# An antibody Fv against the trigger factor PPIase domain

The target was the FKBP-type prolyl isomerase (PPIase) domain of trigger factor, a ribosome-associated chaperone, from Pseudomonas fluorescens.

Target sequence: EDQLNIDFVGKVDGEAFAGGSAKGTQLVLGSNRMIPGFEDGLVGAKAGEERVLNLEFPADYQNLDLAGKAAEFTVTVNSVSEPKLP

Starting Fv: VH: QVQLQQSGPRLVRPSQTLSLTCAISGDSISSTSYAWSWIRQSPSRGLEWLGRTGFRNSWSNDYAVSVKSRITVNPDTSRNQFTLQLNSVTPEDTALYYCARGRPGGPILFAVFDYWGQGTLVTVSS VL: QSALTQPASVSGSPGQSITISCTGTSSDVVDIDFASWYQQHPDKAPKVLLYEVSKRPSGVSSRFSGSKSGNTASLTISGLQAEDQADYHCSSVDSNLLLVFGGGTKLTVL

Predicted complex (target, then binder):
Amino acid sequence: EDQLNIDFVGKVDGEAFAGGSAKGTQLVLGSNRMIPGFEDGLVGAKAGEERVLNLEFPADYQNLDLAGKAAEFTVTVNSVSEPKLP
Amino acid sequence: QVQLQQSGPRLVRPSQTLSLTCAISGDSISSTSYAWSWIRQSPSRGLEWLGRTGFRNSWSNDYAVSVKSRITVNPDTSRNQFTLQLNSVTPEDTALYYCARGRPGGPILFAVFDYWGQGTLVTVSS
Amino acid sequence: QSALTQPASVSGSPGQSITISCTGTSSDVVDIDFASWYQQHPDKAPKVLLYEVSKRPSGVSSRFSGSKSGNTASLTISGLQAEDQADYHCSSVDSNLLLVFGGGTKLTVL
């Protein structure tokens, strides 16, 4: 799948939280480096696009205030590159 | 209780392959909630993450750039364990090797190591 | 060397507060927003103290706290005790979301 450069802001109950946002993250879609649904929600995204992902933190998350909670991630796609092929 | 138990040789000759095993009890290596990493420690470099294997629909691996050309991390579901193979070792690979379980940190999978093996000191020397 | 820089050593007396820093060499290389801290006593494996900069796992004393400012995460230990004498390691992720550790800090309690 594509390699994206993204910014994202995560919110729970409408509030941004520490550790939930980043800028300039390099993400190969399908690499399984983000919580479930995050990468799938960016399939087909194009440079300059903004997507809002409505996801859920894993039920076994150590921070009990977040475990199993819904989170909204606003993702800005800065660039899209194709992964290297054989 | 989750426990990670390491085994493997403590002396390896230069140019050979370093091989270590981490056996898991109290959890399944196939859990989609976790990934299984190797981390090493030396006085000169401190802790250094080497690579991991994890299962989500299929097995996938990630490796540190510094060792990517020489490392393989393999799961063994029948024995509930995973292995490290590091090829073409030099004395610079002398270190205390740990296996560890990775779990999510915020939206990032496997960023937090909550269970560690006991450590295996591996010396690479003639 | 490491993309995360920690002081090699710090010291304090019982009852004092001390702070250990962990600074990313560049925000393009490492994202300090995802910092974790590990305590390691001699001859023992590391144990996680903090994750997501400031969150404590169950069972970790409230004497351990974390913060960040700019590209620096900080671990603060209040009410310093003899058993706090250990090595402390920070970690975070690089721009590819792969793990990076700092060089470690030896804390001596005098």
């Amino acid at each position: 799948e594509d390699q994206l450069n993204i910014d994202f802001v995560g919110k729970v109950d409408g509030e941004a939280f520490a550790g939930g946002s980043a800028k300039g993250t390099q993400l190969v879609l399908g690499s399984n480096r983000m919580i479930p649904g995050f990468e799938d929600g960016l399939v087909g995204a194009k440079a300059g696009e903004e997507r809002v992902l409505n996801l859920e933190f894993p039920a076994d998350y150590q921070n009990l205030d977040l475990a199993g909670k819904a989170a909204e991630f606003t993702v800005t796609v800065n660039s899209v590159s194709e992964p290297k092929l054989p | 209780q989750v426990q990670l138990q390491q085994s493997g040789p403590r002396l390896v000759r230069p140019s050979q392959t370093l091989s270590l095993t981490c056996a898991i009890s109290g959890d399944s290596i196939s859990s989609t909630s976790y990934a299984w990493s190797w981390i090493r420690q030396s006085p000169s470099r401190g802790l250094e993450w080497l690579g991991r294997t994890g299962f989500r629909n299929s097995w996938s691996n990630d490796y540190a750039v510094s060792v990517k050309s020489r490392i393989t991390v393999n799961p063994d579901t029948s024995r509930n364990q995973f292995t490290l193979q590091l090829n073409s070792v030099t004395p610079e690979d002398t270190a205390l090797y740990y296996c560890a379980r990775g779990r999510p940190g915020g939206p990032i999978l496997f960023a937090v190591f909550d269970y560690w093996g006991q450590g295996t000191l591996v010396t690479v020397s003639s | 060397q490491s993309a995360l820089t920690q002081p090699a050593s710090v010291s304090g007396s019982p009852g004092q507060s001390i702070t250990i820093s962990c600074t990313g060499t560049s925000s393009d290389v490492v994202d300090i927003d995802f910092a974790s801290w590990y305590q390691q006593h001699p001859d023992k494996a590391p144990k996680v103290l903090l994750y997501e900069v400031s969150k404590r796992p169950s069972g970790v004393s409230s004497r351990f706290s974390g913060s960040k400012s700019g590209n620096t995460a900080s671990l603060t230990i209040s009410g310093l005790q003899a058993e706090d004498q250990a090595d402390y390691h920070c970690s975070s992720v690089d721009s590819n979301l792969l793990l990076v550790f700092g060089g470690g800090t030896k804390l001596t309690v005098l």

The site combined hydrophobic and aromatic residues, including Phe8, Met34, Ile35, Tyr61 and Phe73, with polar loop residues such as Asn32, Arg33, Gln62 and Asn63. Target residues carry no prefix here, while H: and L: mark the binder's heavy and light chains, each numbered sequentially.

All structures and outcomes were predictions of the interface, untested by experiment. Each candidate carried swaps chosen by a script and was compared with its parent, the best design at that point.

## The heavy-chain loops and nearby framework

The first candidate changed H:aspartate 114 to serine in CDR-H3, where the aspartate had only grazed Gln62. It scored about level with the parent and was not kept. The serine found no lasting partner and L:Tyr51 came away from Asn63, suggesting that neither contact mattered much.

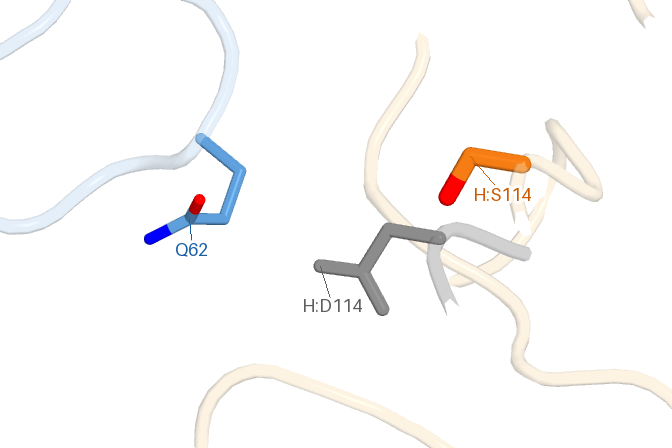
H:aspartate 114 to serine near Gln62, with the old side chain gray, the new one orange and the target blue. Here and below, any dashes link polar atoms that lie close in one sampled model; the description keeps to bonds found in a majority of the models.

In CDR-H1, H:serine 33 to glycine removed a side chain that brushed Asp60. The swap was predicted to be harmless but no help, so the parent stayed. Glycine made no stable contact, and the serine had probably contributed little in this parent.

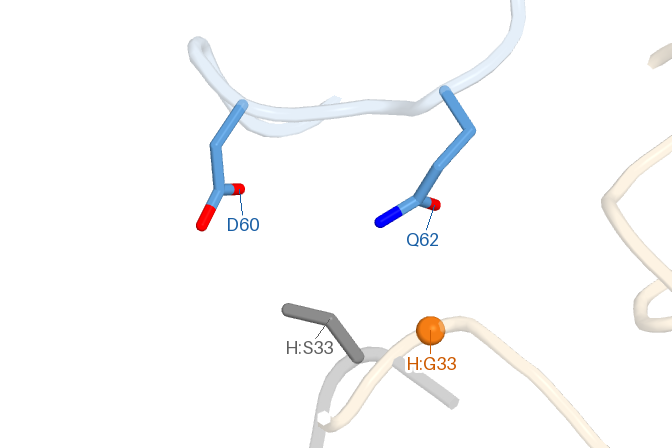
H:serine 33 to glycine, with target Asp60 and Gln62.

One candidate paired H:proline 107 to histidine with L:tyrosine 51 to leucine. The CDR-H3 proline had nestled among Phe8, Gly20, Met34, Ile35 and Phe73, sharing a backbone hydrogen bond with Ile35, while the framework tyrosine lay against Asn63. The pair scored below the parent. No reliable binding geometry emerged, and the loss could not be assigned to either swap.

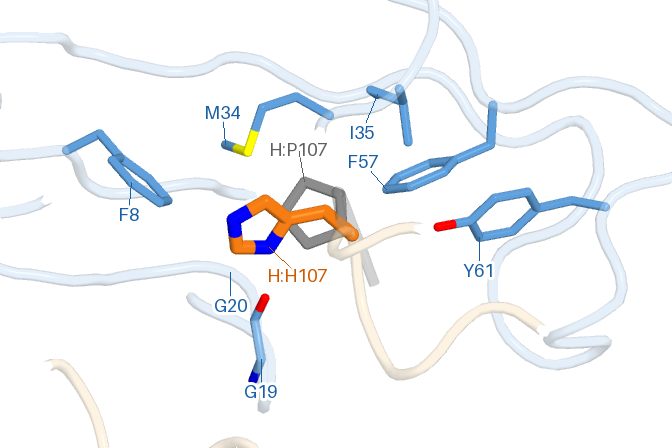
H:proline 107 to histidine among target Phe8, Met34, Ile35 and Tyr61.

Next came H:arginine 56 to serine, at a CDR-H2 position that rested on Asn32. This was a predicted gain, and the candidate became the parent. Serine only skimmed Asn32, which now met H:Leu109. Removing a long, positive side chain near Arg33 may have let that target loop settle closer.

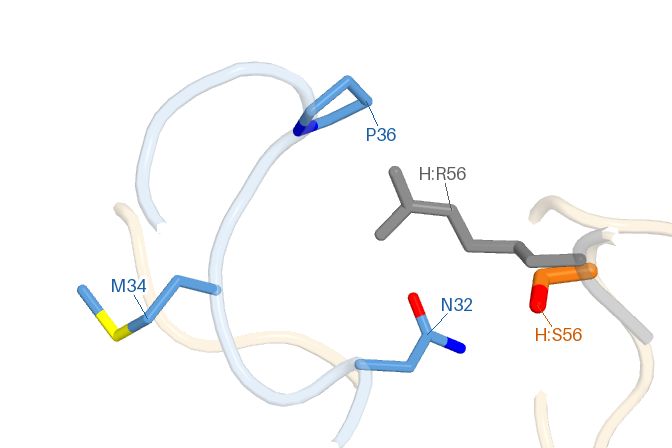
H:arginine 56 to serine beside target Asn32, Met34 and Pro36.

H:glycine 106 to serine added a side chain where the CDR-H3 backbone hydrogen-bonded to Tyr61. The candidate scored far below the parent. It could not be placed on the target with confidence, so a need for glycine's small size or backbone freedom was only an inference.

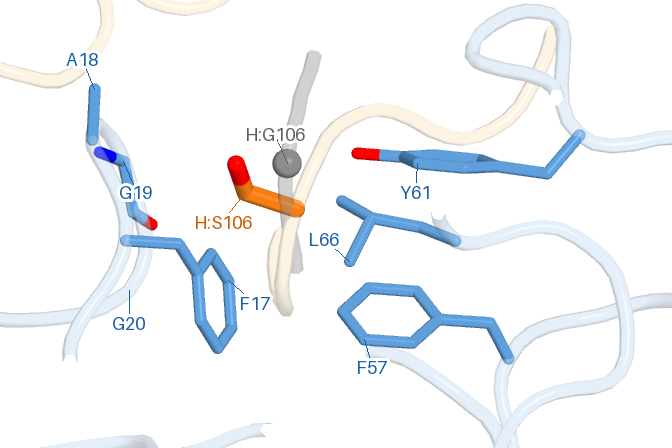
H:glycine 106 to serine, with target Phe17, Phe57, Tyr61 and Leu66.

## CDR-L2, the Arg33 contacts and the CDR-H3 tip

L:lysine 55 to glutamate reversed a CDR-L2 charge that had formed a salt bridge with Asp65. The swap was predicted to be harmful. Glutamate made only a glancing contact with Ala18, and H:Pro107 lost its packing against Ile35, although H:Lys68 reached Pro86. Trading an attraction to Asp65 for a like charge was the likely cost.

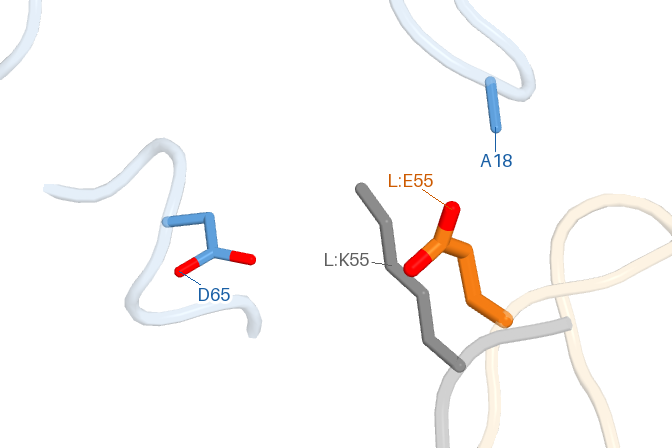
L:lysine 55 to glutamate, with target Ala18 and Asp65.

In CDR-L3, L:leucine 98 to aspartate replaced a side chain that leaned on Arg33. The result was a predicted loss. Aspartate did form a salt bridge with Arg33, and hydrogen bonds appeared elsewhere. Since H:Asp62 already paired with that arginine, nonpolar cover may have been worth more than another acid.

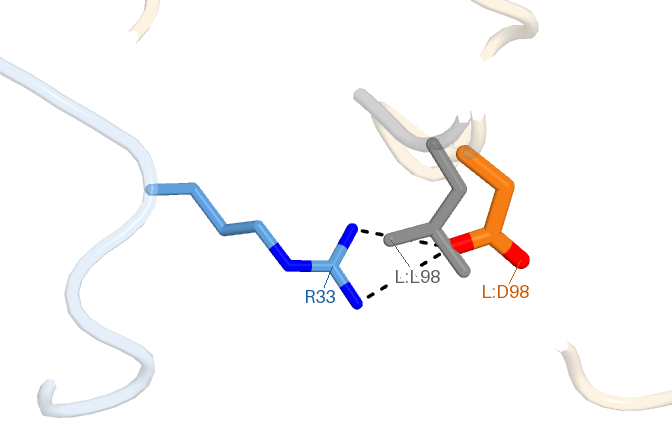
L:leucine 98 to aspartate next to target Arg33.

H:proline 107 to tyrosine altered the residue seated against Gly20, Met34, Ile35 and Phe73. A large predicted loss followed, with no dependable model of the complex. Proline's compact ring probably both fitted this hydrophobic patch and held the backbone in shape for its bond to Ile35.

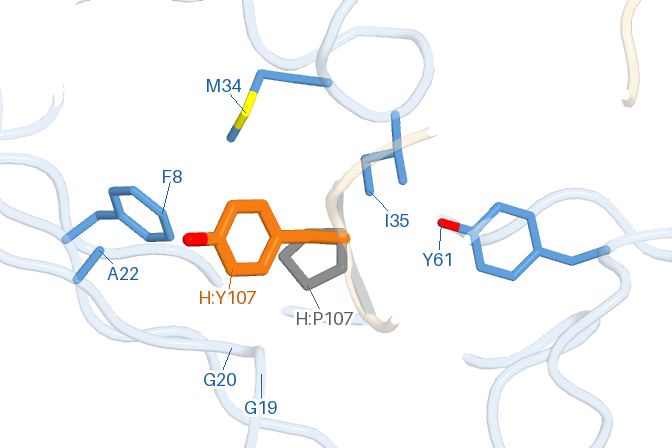
H:proline 107 to tyrosine, with target Phe8, Gly20, Met34 and Ile35.

H:arginine 52 to tryptophan took away a CDR-H2 positive charge lying close to Arg33. It scored below the parent. Tryptophan packed against Arg33, but L:Asn96 and L:Leu98 lost their contacts there, and L:Leu97 left Met34 while gaining a backbone hydrogen bond to Arg33. The bulky ring seemed to disturb the seating of CDR-L3.

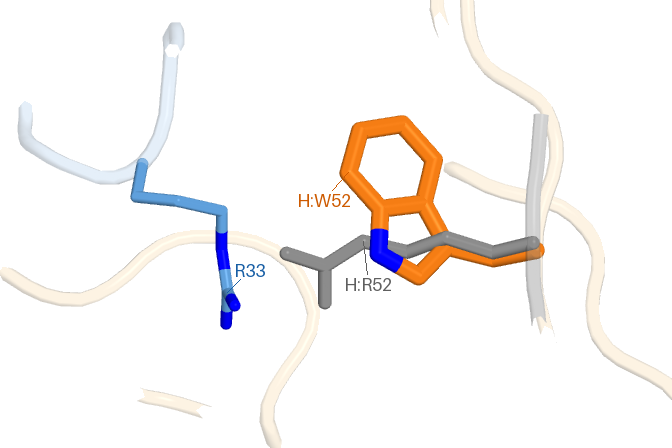
H:arginine 52 to tryptophan beside target Arg33.

L:glutamate 52 to glutamine neutralized a CDR-L2 residue that hydrogen-bonded to Asn63. The swap was predicted to be neutral and was not carried forward. Glutamine kept that bond and added one to the Ala18 backbone, while CDR-H3 gained contacts with Gln62 and Phe17. The Asn63 bond apparently needed no charge.

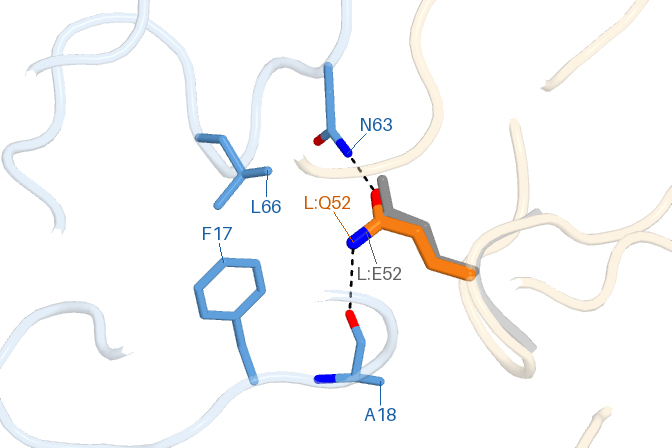
L:glutamate 52 to glutamine, with target Phe17, Ala18 and Asn63.

## CDR-L3, CDR-L1 and CDR-H3

L:serine 95 to alanine changed a CDR-L3 residue joined to Gln26 by a hydrogen bond between backbones. The candidate scored above the parent and replaced it. That bond persisted, and contacts appeared between L:Tyr51 and Gln62, L:Glu52 and Tyr61, and L:Lys55 and Asn63. The light chain may have settled differently, but the local contacts did not explain the gain.

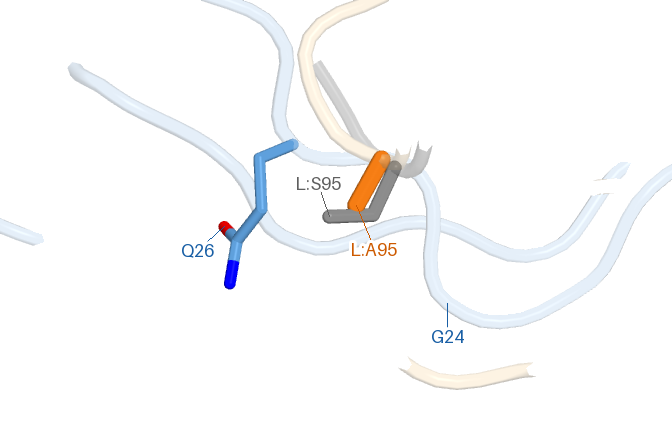
L:serine 95 to alanine alongside target Gly24 and Gln26.

H:valine 112 to asparagine arrived together with L:aspartate 33 to glutamine. The CDR-H3 valine had lightly touched Gln62, and the CDR-L1 aspartate had skimmed Gly19, Ser21 and Ala22. The combination was predicted to be helpful, and both swaps entered the parent. H:Asn112 held no steady contact, whereas L:Gln33 lay against Gly19 and hydrogen-bonded to the backbones of Gly19 and Ser21. H:Ser33 and H:Tyr34 engaged Gln62, while H:Arg103, H:Leu109 and L:Phe34 each lost some packing. Glutamine's longer reach and amide donor plausibly suited the target backbone, but neither swap was tested alone.

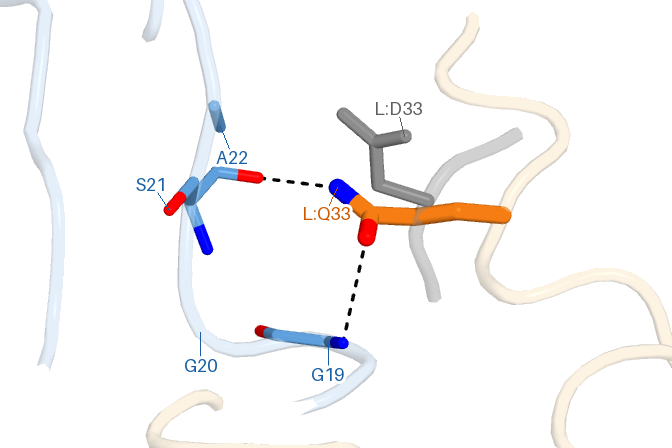
L:aspartate 33 to glutamine, with target Gly19, Gly20, Ser21 and Ala22.

H:glycine 106 to asparagine revisited the backbone link to Tyr61. The predicted loss was large. Asparagine kept the link, added a hydrogen bond to Tyr61 and pressed against Phe57, Tyr61 and Leu66. However, H:Pro107 left Phe57, H:Arg103 lost its bond to Gln62 and L:Gln33 stopped packing against Gly19. Making room for a side chain probably displaced these other residues.

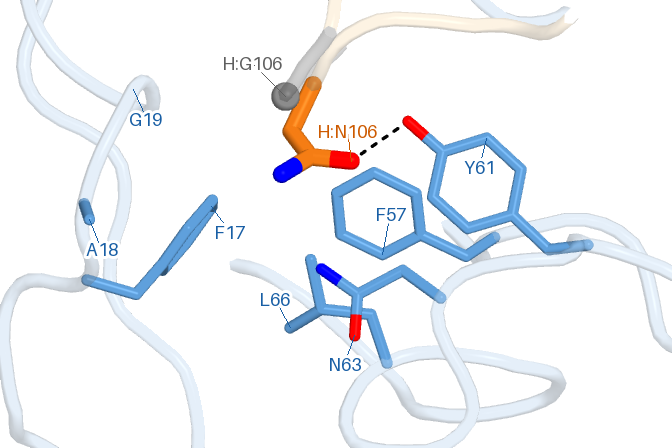
H:glycine 106 to asparagine among target Phe57, Tyr61 and Leu66.

H:leucine 109 to tryptophan enlarged a CDR-H3 residue that lay across Arg33, Met34 and Ile35, its backbone bonded to that of Arg33. This candidate scored far below the parent. The backbone bond survived, but the ring rested on Asn32 instead, suggesting that it was too large for the leucine's place.

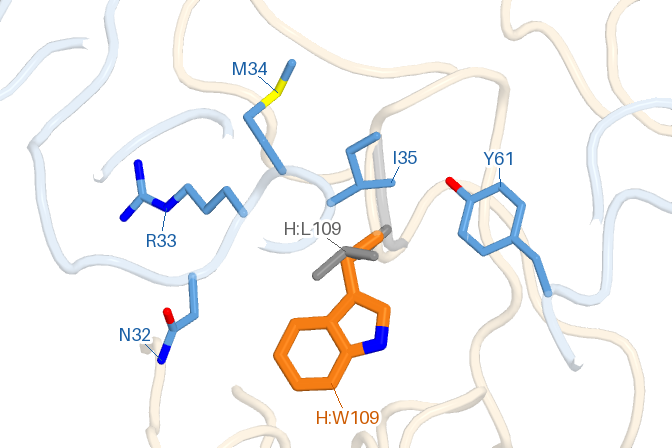
H:leucine 109 to tryptophan, with target Asn32, Arg33, Met34 and Ile35.

Another candidate combined H:arginine 103 to methionine with H:glycine 106 to serine. The arginine had hydrogen-bonded to the Gln62 backbone, and the glycine to Tyr61. Together the swaps were predicted to be very harmful. The Fv shifted on the target and both bonds gave way to packing, methionine against Gln62 and serine against Phe57, while CDR-H1 let go of Gln62. The serine's large loss in an earlier parent made it the likelier cause; the methionine's own effect remained unknown.

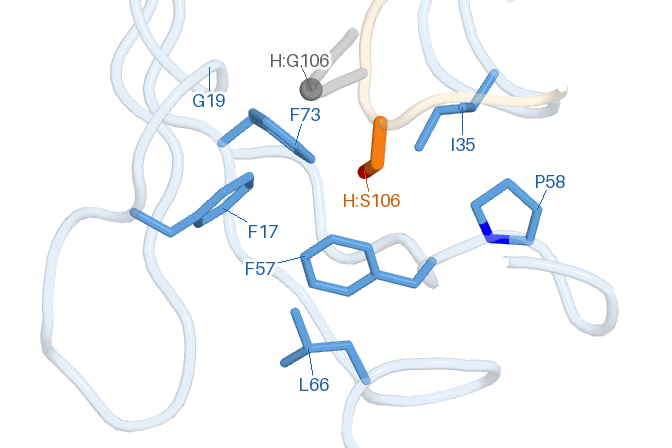
H:glycine 106 to serine near target Ile35, Phe57, Leu66 and Phe73.

H:glycine 106 to isoleucine put a branched, nonpolar side chain at the same Tyr61 contact. It scored far below the parent, and its placement on the target was uncertain. With polar and nonpolar replacements faring alike, space or backbone shape seemed to be the constraint.

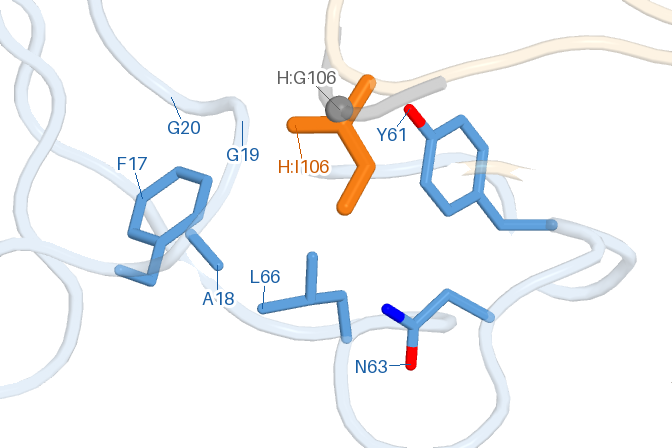
H:glycine 106 to isoleucine, with target Phe17, Gly19, Tyr61 and Leu66.

L:alanine 95 to arginine lengthened the residue whose backbone paired with Gln26. The prediction was essentially unchanged, so alanine stayed. Arginine retained the bond and also lay along Gln26. Small size alone was therefore unlikely to explain alanine's advantage over serine.

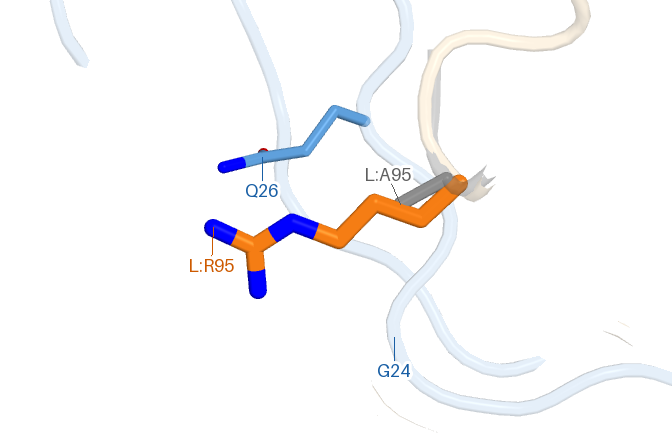
L:alanine 95 to arginine beside target Gly24 and Gln26.

## The whole interface

The best design carried H:arginine 56 to serine, H:valine 112 to asparagine, L:aspartate 33 to glutamine and L:serine 95 to alanine. It scored far above the starting Fv, with a confidently predicted interface.

Final Fv: VH: QVQLQQSGPRLVRPSQTLSLTCAISGDSISSTSYAWSWIRQSPSRGLEWLGRTGFSNSWSNDYAVSVKSRITVNPDTSRNQFTLQLNSVTPEDTALYYCARGRPGGPILFANFDYWGQGTLVTVSS VL: QSALTQPASVSGSPGQSITISCTGTSSDVVDIQFASWYQQHPDKAPKVLLYEVSKRPSGVSSRFSGSKSGNTASLTISGLQAEDQADYHCSSVDANLLLVFGGGTKLTVL

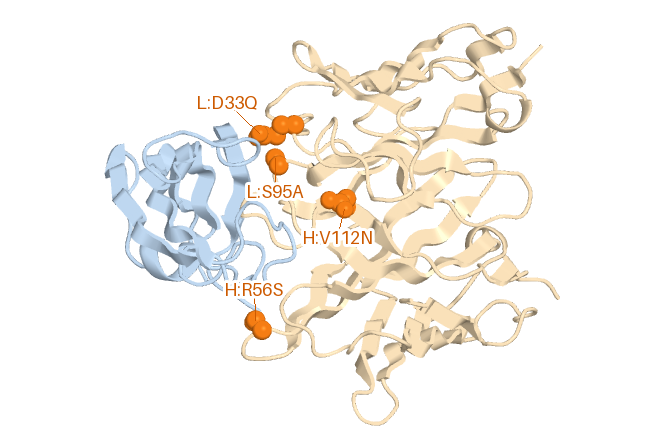
The final complex, with the target pale blue, the binder pale orange and side chains that differ from the start as orange spheres.

The predictions favored a compact CDR-H3 tip on the target's hydrophobic patch: H:Gly106 with no side chain beside Tyr61, the small ring of H:Pro107 among Phe8, Met34, Ile35, Phe57 and Phe73, and the aliphatic H:Leu109 across Arg33 to Ile35. Around that core, they preferred a positive H:Arg52 to tryptophan despite nearby Arg33, nonpolar L:Leu98 against Arg33, positive L:Lys55 opposite Asp65, and serine over arginine at H:56. At L:95, which bonded through its backbone, alanine and arginine served about equally. L:Gln33 reaching the target backbone was favored in company with H:Asn112.

They weighed most heavily against added bulk at H:106, H:107 or H:109, and also against acids at L:55 or L:98. A new salt bridge or hydrogen bond did not compensate in candidates that gave up close packing at Arg33 or the CDR-H3 tip.